Interviewer: The target is a cold-shock protein from Alphaproteobacteria: MAKGKVKWFNAAKGYGFIQPEDGDKDIFVHVSALQEAGIESLQDDQPIEYELIDGRDGRQMAGHLKPS

The starting binder is a nanobody, numbered sequentially along its chain: EVQLVESGGGVVQPGGSLRLSCAASGFTSDDTFDYWYRQAAGIERELIASITPGGSTKYVDSVKGRFTISRDNSENTMYLQMNSLRAEDTGLYYCAKEESVRVYGEYYPLGSEYWGQGTLVTVSS

The predicted pose of the binder on its target:
Amino acid sequence: MAKGKVKWFNAAKGYGFIQPEDGDKDIFVHVSALQEAGIESLQDDQPIEYELIDGRDGRQMAGHLKPS
Amino acid sequence: EVQLVESGGGVVQPGGSLRLSCAASGFTSDDTFDYWYRQAAGIERELIASITPGGSTKYVDSVKGRFTISRDNSENTMYLQMNSLRAEDTGLYYCAKEESVRVYGEYYPLGSEYWGQGTLVTVSS
């Protein structure tokens, strides 16, 4: 699993970004990944573990979330 | 109300061609991820082609070089050109669309699912 922290998550729009611990580029996260993990909300700067998963079109996003 | 209607299916001989159409209505933006799926009898529905809002295409290996996805936003229609058809291409073909958001200059899918009813393609001698 990769590690990072929540950059921001907009609950009304249903998406946000995770700032990777070791990466350059922020990783898109959709509310469906929160629902899969049983997470109600995410807070700015919250530590989180994730996996890069492919969407339908092969675009990578965060999934299998685990609050650290 | 969003609607997707496929057309263009039929019976063709091996080596033949068909062009499938997917007419869309009710969308407020042209910025969608567009997909073609197919389902053969007894098999799960399989994604075979996609096109992003920016026009980038992807295909599964079994159709690469034979099938082409395209989109005409002025007609609200997407297409699947199928060439060099084989018996294993027989199945029910569905179009699908997924709404997107553009953030930091890139498009991200929102997880919405809109499906057509399917159009039947039969490749038989």

Designer: All structures here are computed rather than measured, as is every verdict on whether a swap strengthens, weakens or maintains binding.

Interviewer: Take V103I, in the binder's CDR3 loop. The valine rests against the target's Y15 and F17. What does isoleucine do?

Designer: Predicted affinity stays about level, so valine remains. Isoleucine keeps both contacts and also reaches the target's F28, but a little more hydrocarbon apparently adds little here.

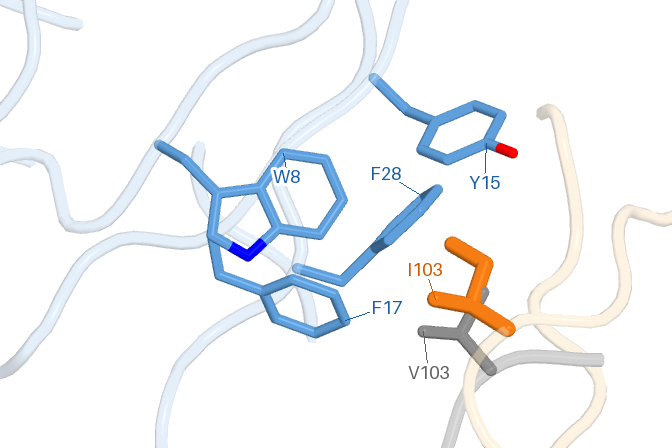
V103I near target residues W8, Y15, F17 and F28, with the old side chain gray, the new one orange and the target's residues blue. In every panel, a dashed line is a polar contact in that particular model; the text follows the consensus of the predictions, so the two can differ.

Interviewer: E113, also in CDR3, lies against the target's R56 and forms a salt bridge with it. What about E113S?

Designer: That design is inferior by the score, and it has no reliably modelled binding arrangement. Serine is short and neutral, so losing the charge pair is a plausible cause.

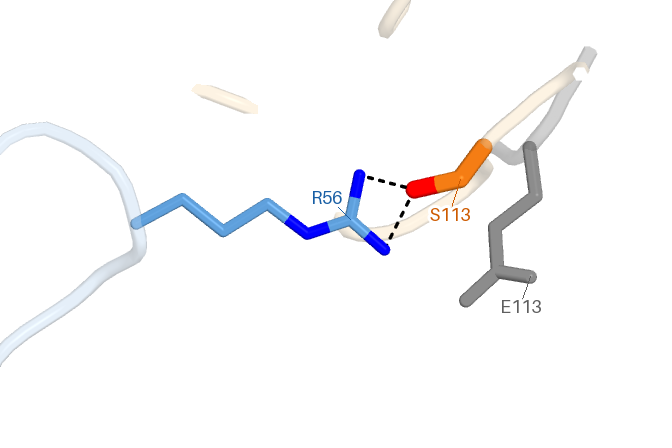
E113S beside the target's R56.

Interviewer: Y107A trims a CDR3 tyrosine that only grazes the target's R59. How does it fare?

Designer: Predicted affinity decreases, and the binder's placement becomes uncertain. So faint a contact doesn't explain that; the ring may help support the loop's own shape.

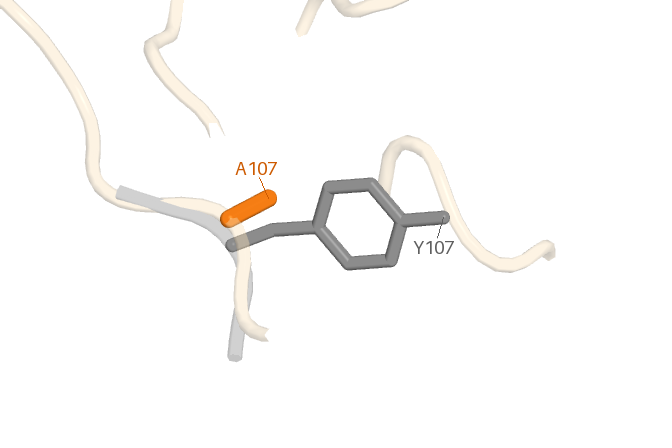
Y107A, with no target residue near enough to be drawn.

Interviewer: In CDR3, Y104 hydrogen-bonds to the target's W8 and leans on its F17. What happens with Y104R?

Designer: The swap is predicted to destabilize the complex, with no trustworthy geometry to inspect. Arginine can pair with aromatic rings, but its flexible, charged chain probably cannot reproduce tyrosine's fit.

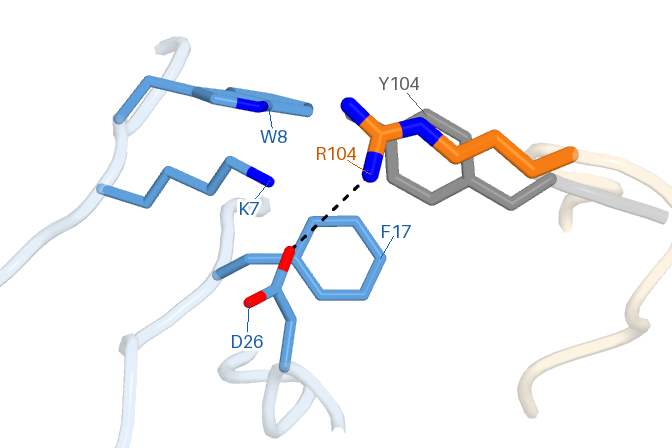
Y104R among target residues K7, W8, F17 and D26.

Interviewer: Back at the CDR3 glutamate paired with the target's R56, what does E113D do?

Designer: It is about even by the score, so the starting sequence is still the working design. Aspartate gives up the packing against R56 but retains the salt bridge. Alongside the serine result, that suggests charge matters more than length at this position.

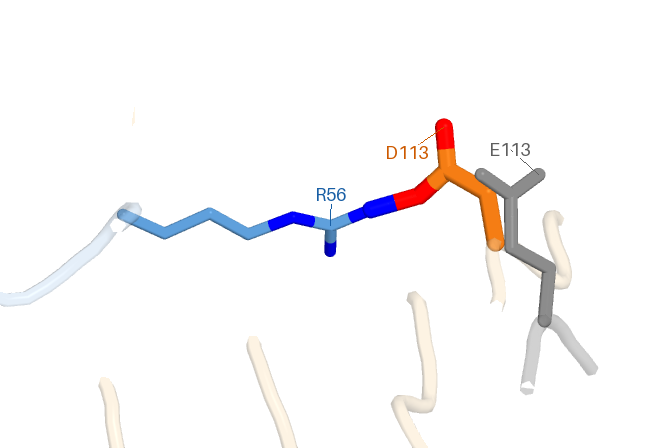
E113D next to the target's R56.

Interviewer: Y108F removes the hydroxyl from a CDR3 ring that sits against the target's F17 and F28. Does it matter?

Designer: Predicted affinity is essentially unchanged, and tyrosine stays. Phenylalanine meets the same two rings, so the hydroxyl seems dispensable.

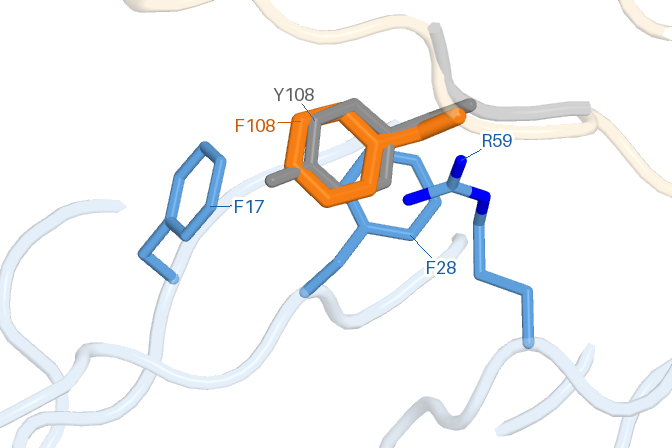
Y108F with target residues F17, F28 and R59.

Interviewer: G111 in CDR3 has no lasting contact with the target. What comes of G111P?

Designer: Predicted affinity increases greatly, and this becomes the working design. Proline settles against the target's H30 and M61, while the binder's E98 gains packing against the target's R56. Glycine leaves a backbone flexible, whereas proline restricts it and supplies a nonpolar ring. The gain probably reflects both new contact surface and a loop held nearer its bound shape.

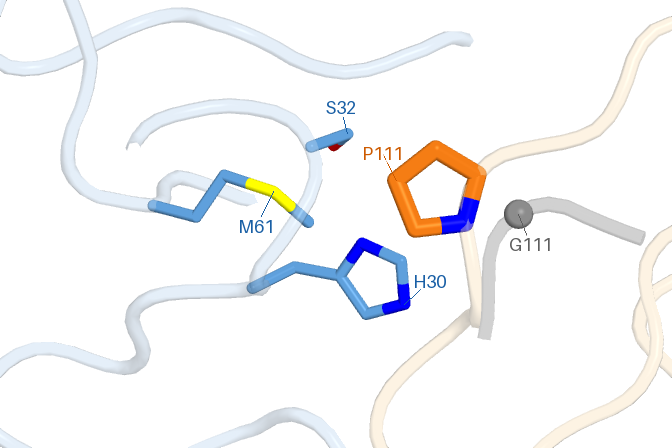
G111P near target residues H30, S32 and M61.

Interviewer: With P111 in place, consider Y35F in CDR1. That tyrosine lies against the target's R56.

Designer: By the score, it is inferior to the working design. The ring still meets R56, and the binder's E113 gains packing and a salt bridge there. However, the binder's P111 loses the target's M61, and the backbone of binder residue S112 loses a hydrogen bond to R56. The hydroxyl may help keep this region aligned.

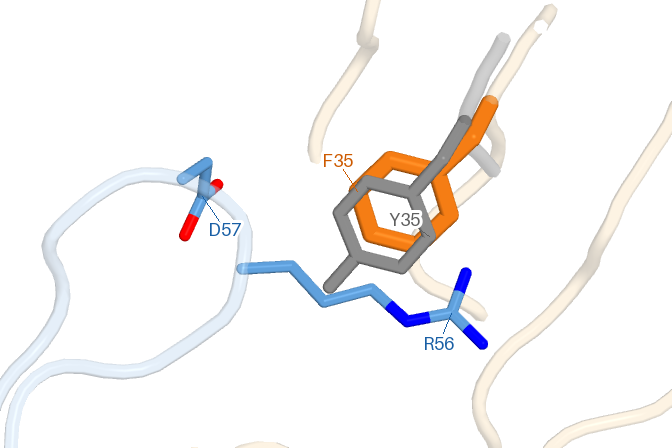
Y35F beside the target's R56 and D57.

Interviewer: E98 in CDR3 presses against the target's R56 and forms a salt bridge with it. What does E98Q change?

Designer: It is predicted to destabilize the complex severely. Glutamine only brushes R56, and the binder again loses the P111 contact with M61 and the S112 hydrogen bond. Its E113 picks up a salt bridge to R56, evidently without compensating. Since glutamine is nearly the same size as glutamate, the negative charge looks important at this particular spot.

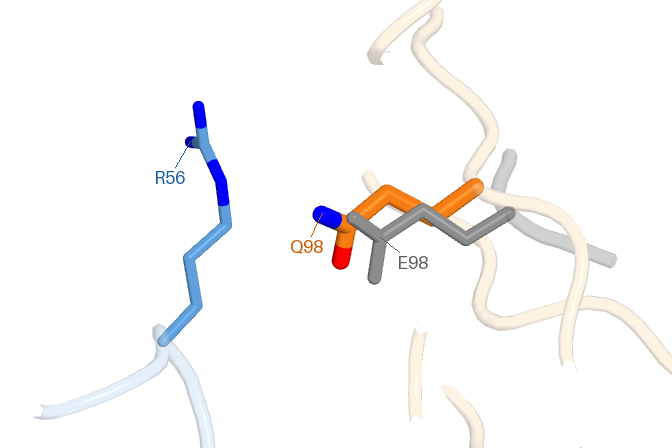
E98Q alongside the target's R56.

Interviewer: P111S replaces the CDR3 proline resting on the target's H30 and M61. What is the result?

Designer: Predicted affinity decreases. Serine keeps H30 but loses M61. The binder's L110 gains packing and a backbone hydrogen bond with H30, while its S112 lets go of the target's R56. A more flexible loop probably settles differently.

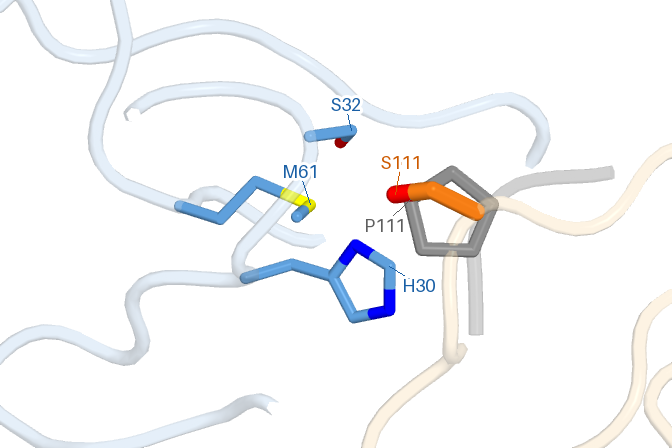
P111S with target residues H30, S32 and M61.

Interviewer: And Y108G, at the CDR3 tyrosine that meets the target's F17 and F28?

Designer: That design is far inferior by the score, and no dependable bound structure emerges. Glycine removes the whole side chain and loosens the backbone. Because phenylalanine is tolerated in the starting design, the ring is probably what counts.

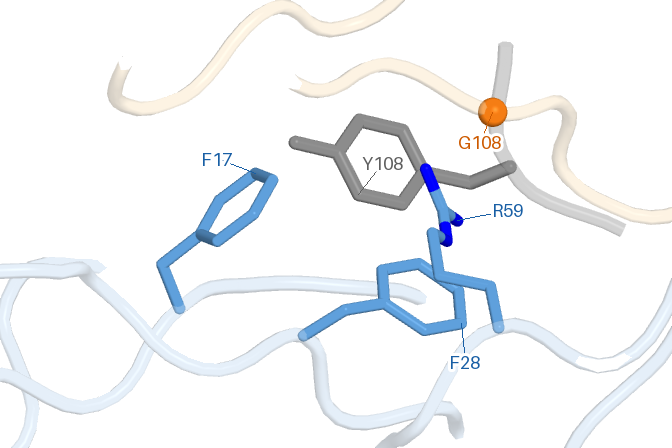
Y108G near target residues F17, F28 and R59.

Interviewer: Y35D puts an acid in CDR1 where tyrosine touches the target's R56. How does that come out?

Designer: It is predicted to destabilize the complex. Aspartate does contact R56 and forms a salt bridge, and the binder's E113 gains one too. Yet the binder's P111 slips off the target's M61, and its S112 loses the bond to R56. Extra charge pairs apparently cannot replace the arrangement that tyrosine supports.

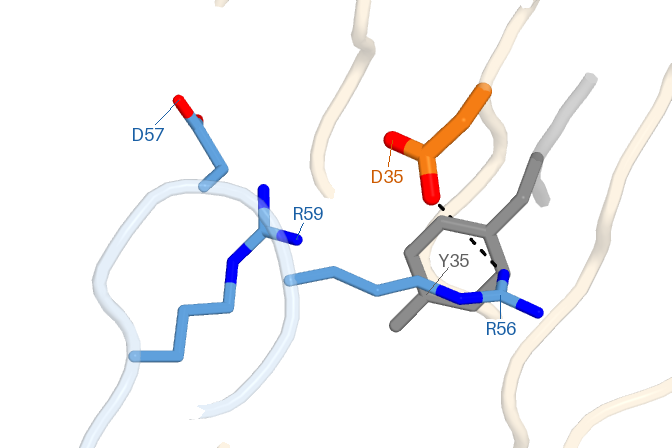
Y35D among target residues R56, D57 and R59.

Interviewer: What about Y108V, offering the target's F17 and F28 a branched hydrophobic side chain in place of the CDR3 ring?

Designer: Predicted affinity decreases sharply, and the binder cannot be placed with confidence. Hydrophobicity alone seems insufficient: valine likely lacks the reach and flat face that tyrosine and phenylalanine share.

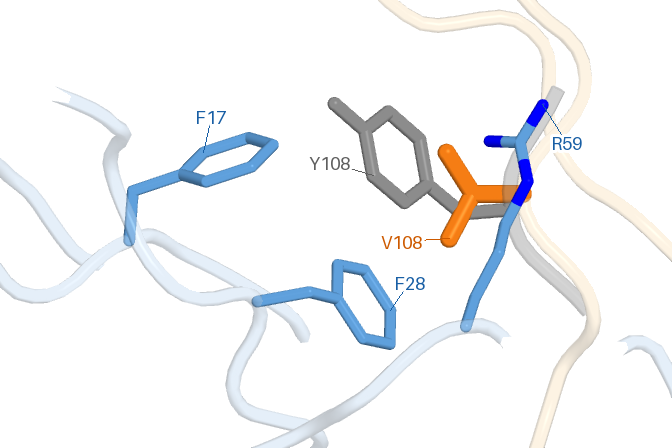
Y108V beside target residues F17, F28 and R59.

Interviewer: Y35H exchanges the CDR1 tyrosine on the target's R56 for a smaller, polar ring. What follows?

Designer: The design is much inferior by the score. Histidine still touches R56, but contacts shift around it: binder residues F33, L47 and E106 gain interactions with the target's D57, R56 and R59, respectively. Meanwhile the binder's P109 loses R59, its P111 loses the target's M61, and its S112 bond disappears. All three replacements at 35 disturb CDR3 contacts, suggesting that tyrosine's size and hydroxyl together help position that loop.

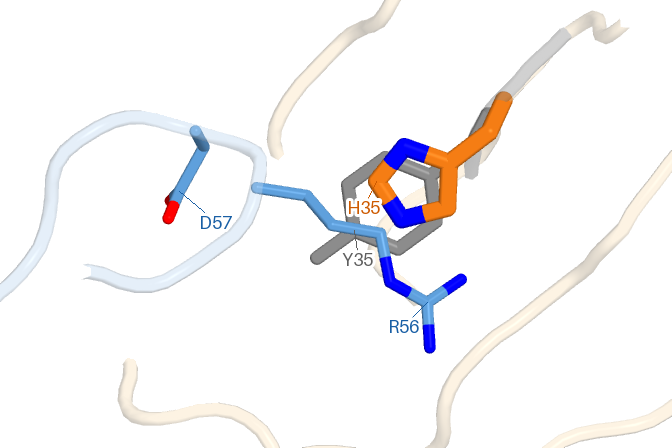
Y35H next to the target's R56 and D57.

Interviewer: P109 in CDR3 sits against the target's R59. What does P109I do?

Designer: There is a large decrease in predicted affinity. Isoleucine merely skims the target's F28, D57 and M61. The binder's E113 gains a salt bridge to the target's R56, but its S112 loses the hydrogen bond there. This proline may set a bend that isoleucine cannot hold.

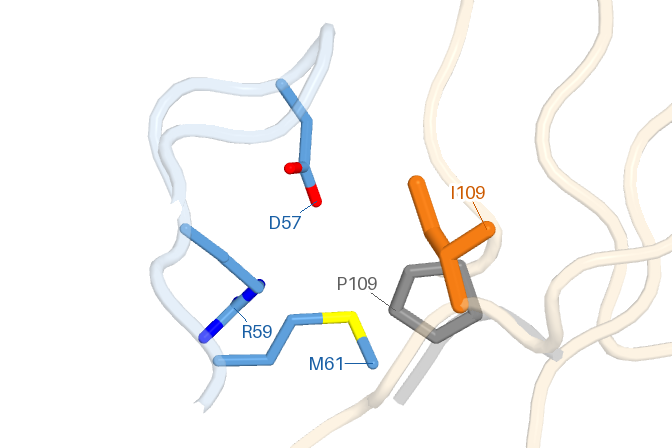
P109I with target residues D57, R59 and M61.

Interviewer: V103E introduces a charge where the CDR3 valine contacts the target's Y15 and F17. How does it fare?

Designer: It is superior by the score and joins G111P in the working design. Glutamate keeps both contacts, adds packing against the target's W8, hydrogen-bonds to Y15 and forms a salt bridge with the target's K13. Its carbon stem can lie along the aromatic patch while its carboxylate reaches polar partners at the edge. Those partners likely explain a benefit that isoleucine doesn't offer.

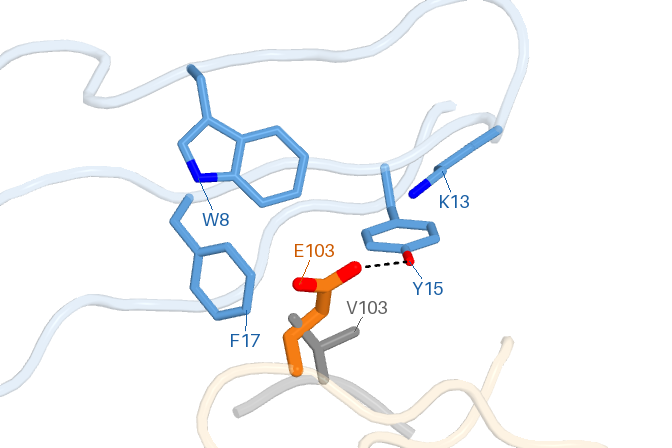
V103E among target residues W8, K13, Y15 and F17.

Interviewer: A96, at the base of CDR3, makes only glancing contact with the target's R56. What about A96E?

Designer: The swap is predicted to destabilize the complex, so alanine stays. Glutamate forms a salt bridge with R56, but the binder's S112 loses its bond there, and its L47 loses contact with the target's D57. A larger side chain may crowd an arginine that already has several partners.

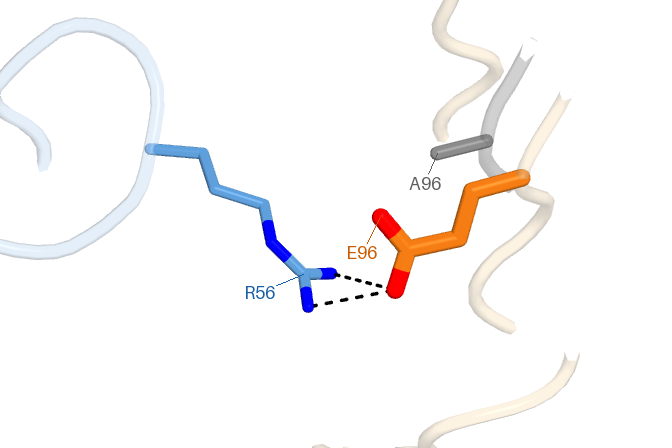
A96E beside the target's R56.

Interviewer: P111D places an acid where the CDR3 proline meets the target's H30 and M61. What happens?

Designer: Predicted affinity decreases steeply, and proline is retained. Aspartate keeps H30 and hydrogen-bonds to the target's S32, but loses M61. Binder residues P109, L110 and E113 gain contacts with the target's M61, H30 and R56, respectively. Against that, the binder's E98 loses packing with R56, its V101 leaves the target's F28, and its E103 loses the salt bridge to the target's K13. As with serine, the loop seems to rearrange, and a charge near methionine may add to the cost.

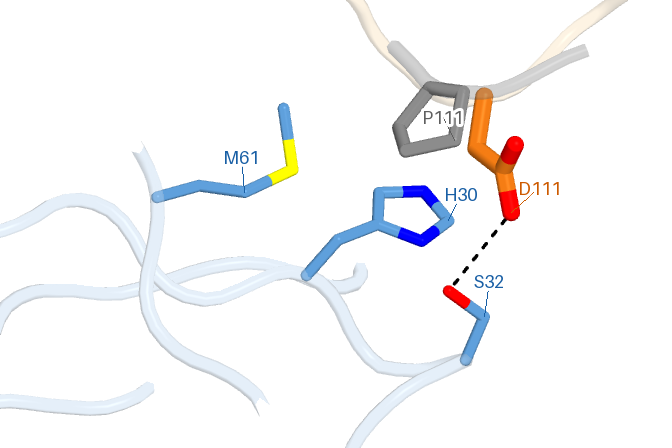
P111D near target residues H30, S32 and M61.

Interviewer: Which design comes out best overall?

Designer: The one carrying G111P and V103E. It is far superior to the start by the score, though its interface is predicted with only moderate confidence. Its sequence is: EVQLVESGGGVVQPGGSLRLSCAASGFTSDDTFDYWYRQAAGIERELIASITPGGSTKYVDSVKGRFTISRDNSENTMYLQMNSLRAEDTGLYYCAKEESVREYGEYYPLPSEYWGQGTLVTVSS

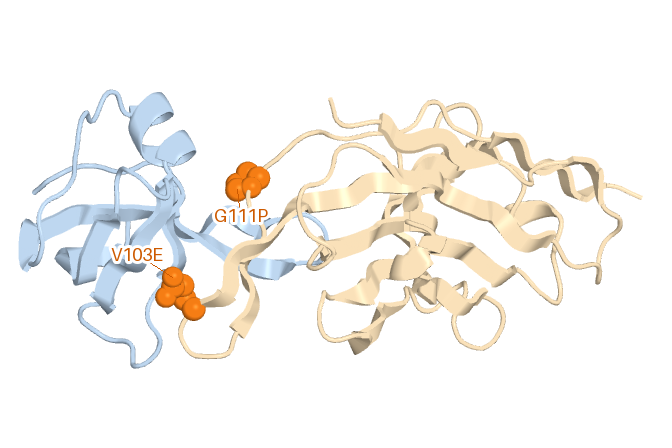
The whole final complex, with the target pale blue, the binder pale orange and the side chains changed by V103E and G111P as orange spheres.

Interviewer: So what does this target want from a binder?

Designer: The predictions favor a CDR3 that covers the target's aromatic patch of W8, Y15, F17 and F28. On the binder, that means an aromatic ring at 108, tyrosine at 104 and nonpolar packing from V101. Acids suit the patch's edges, where the binder's E103 and E106 reach the target's K13 and K25. Prolines are favored at binder positions 109 and 111, the first against the target's R59 and the second against its H30 and M61, and both probably steady the loop.

The other focus is the target's R56. The binder surrounds it with a salt bridge from E98, packing from Y35 and framework W115, and hydrogen bonds from framework Y37 and the S112 backbone. Next door, the target's D57 takes hydrogen bonds from S50 and K58 in CDR2. An acid at binder position 113 is favored in the starting design, though it is not among the final contacts.

The predictions argue against removing the binder's rings at 104, 107 or 108, replacing Y35 or either proline, neutralizing E98, or adding acids at 35 or 96. A new salt bridge appears to help when the surrounding contacts survive it.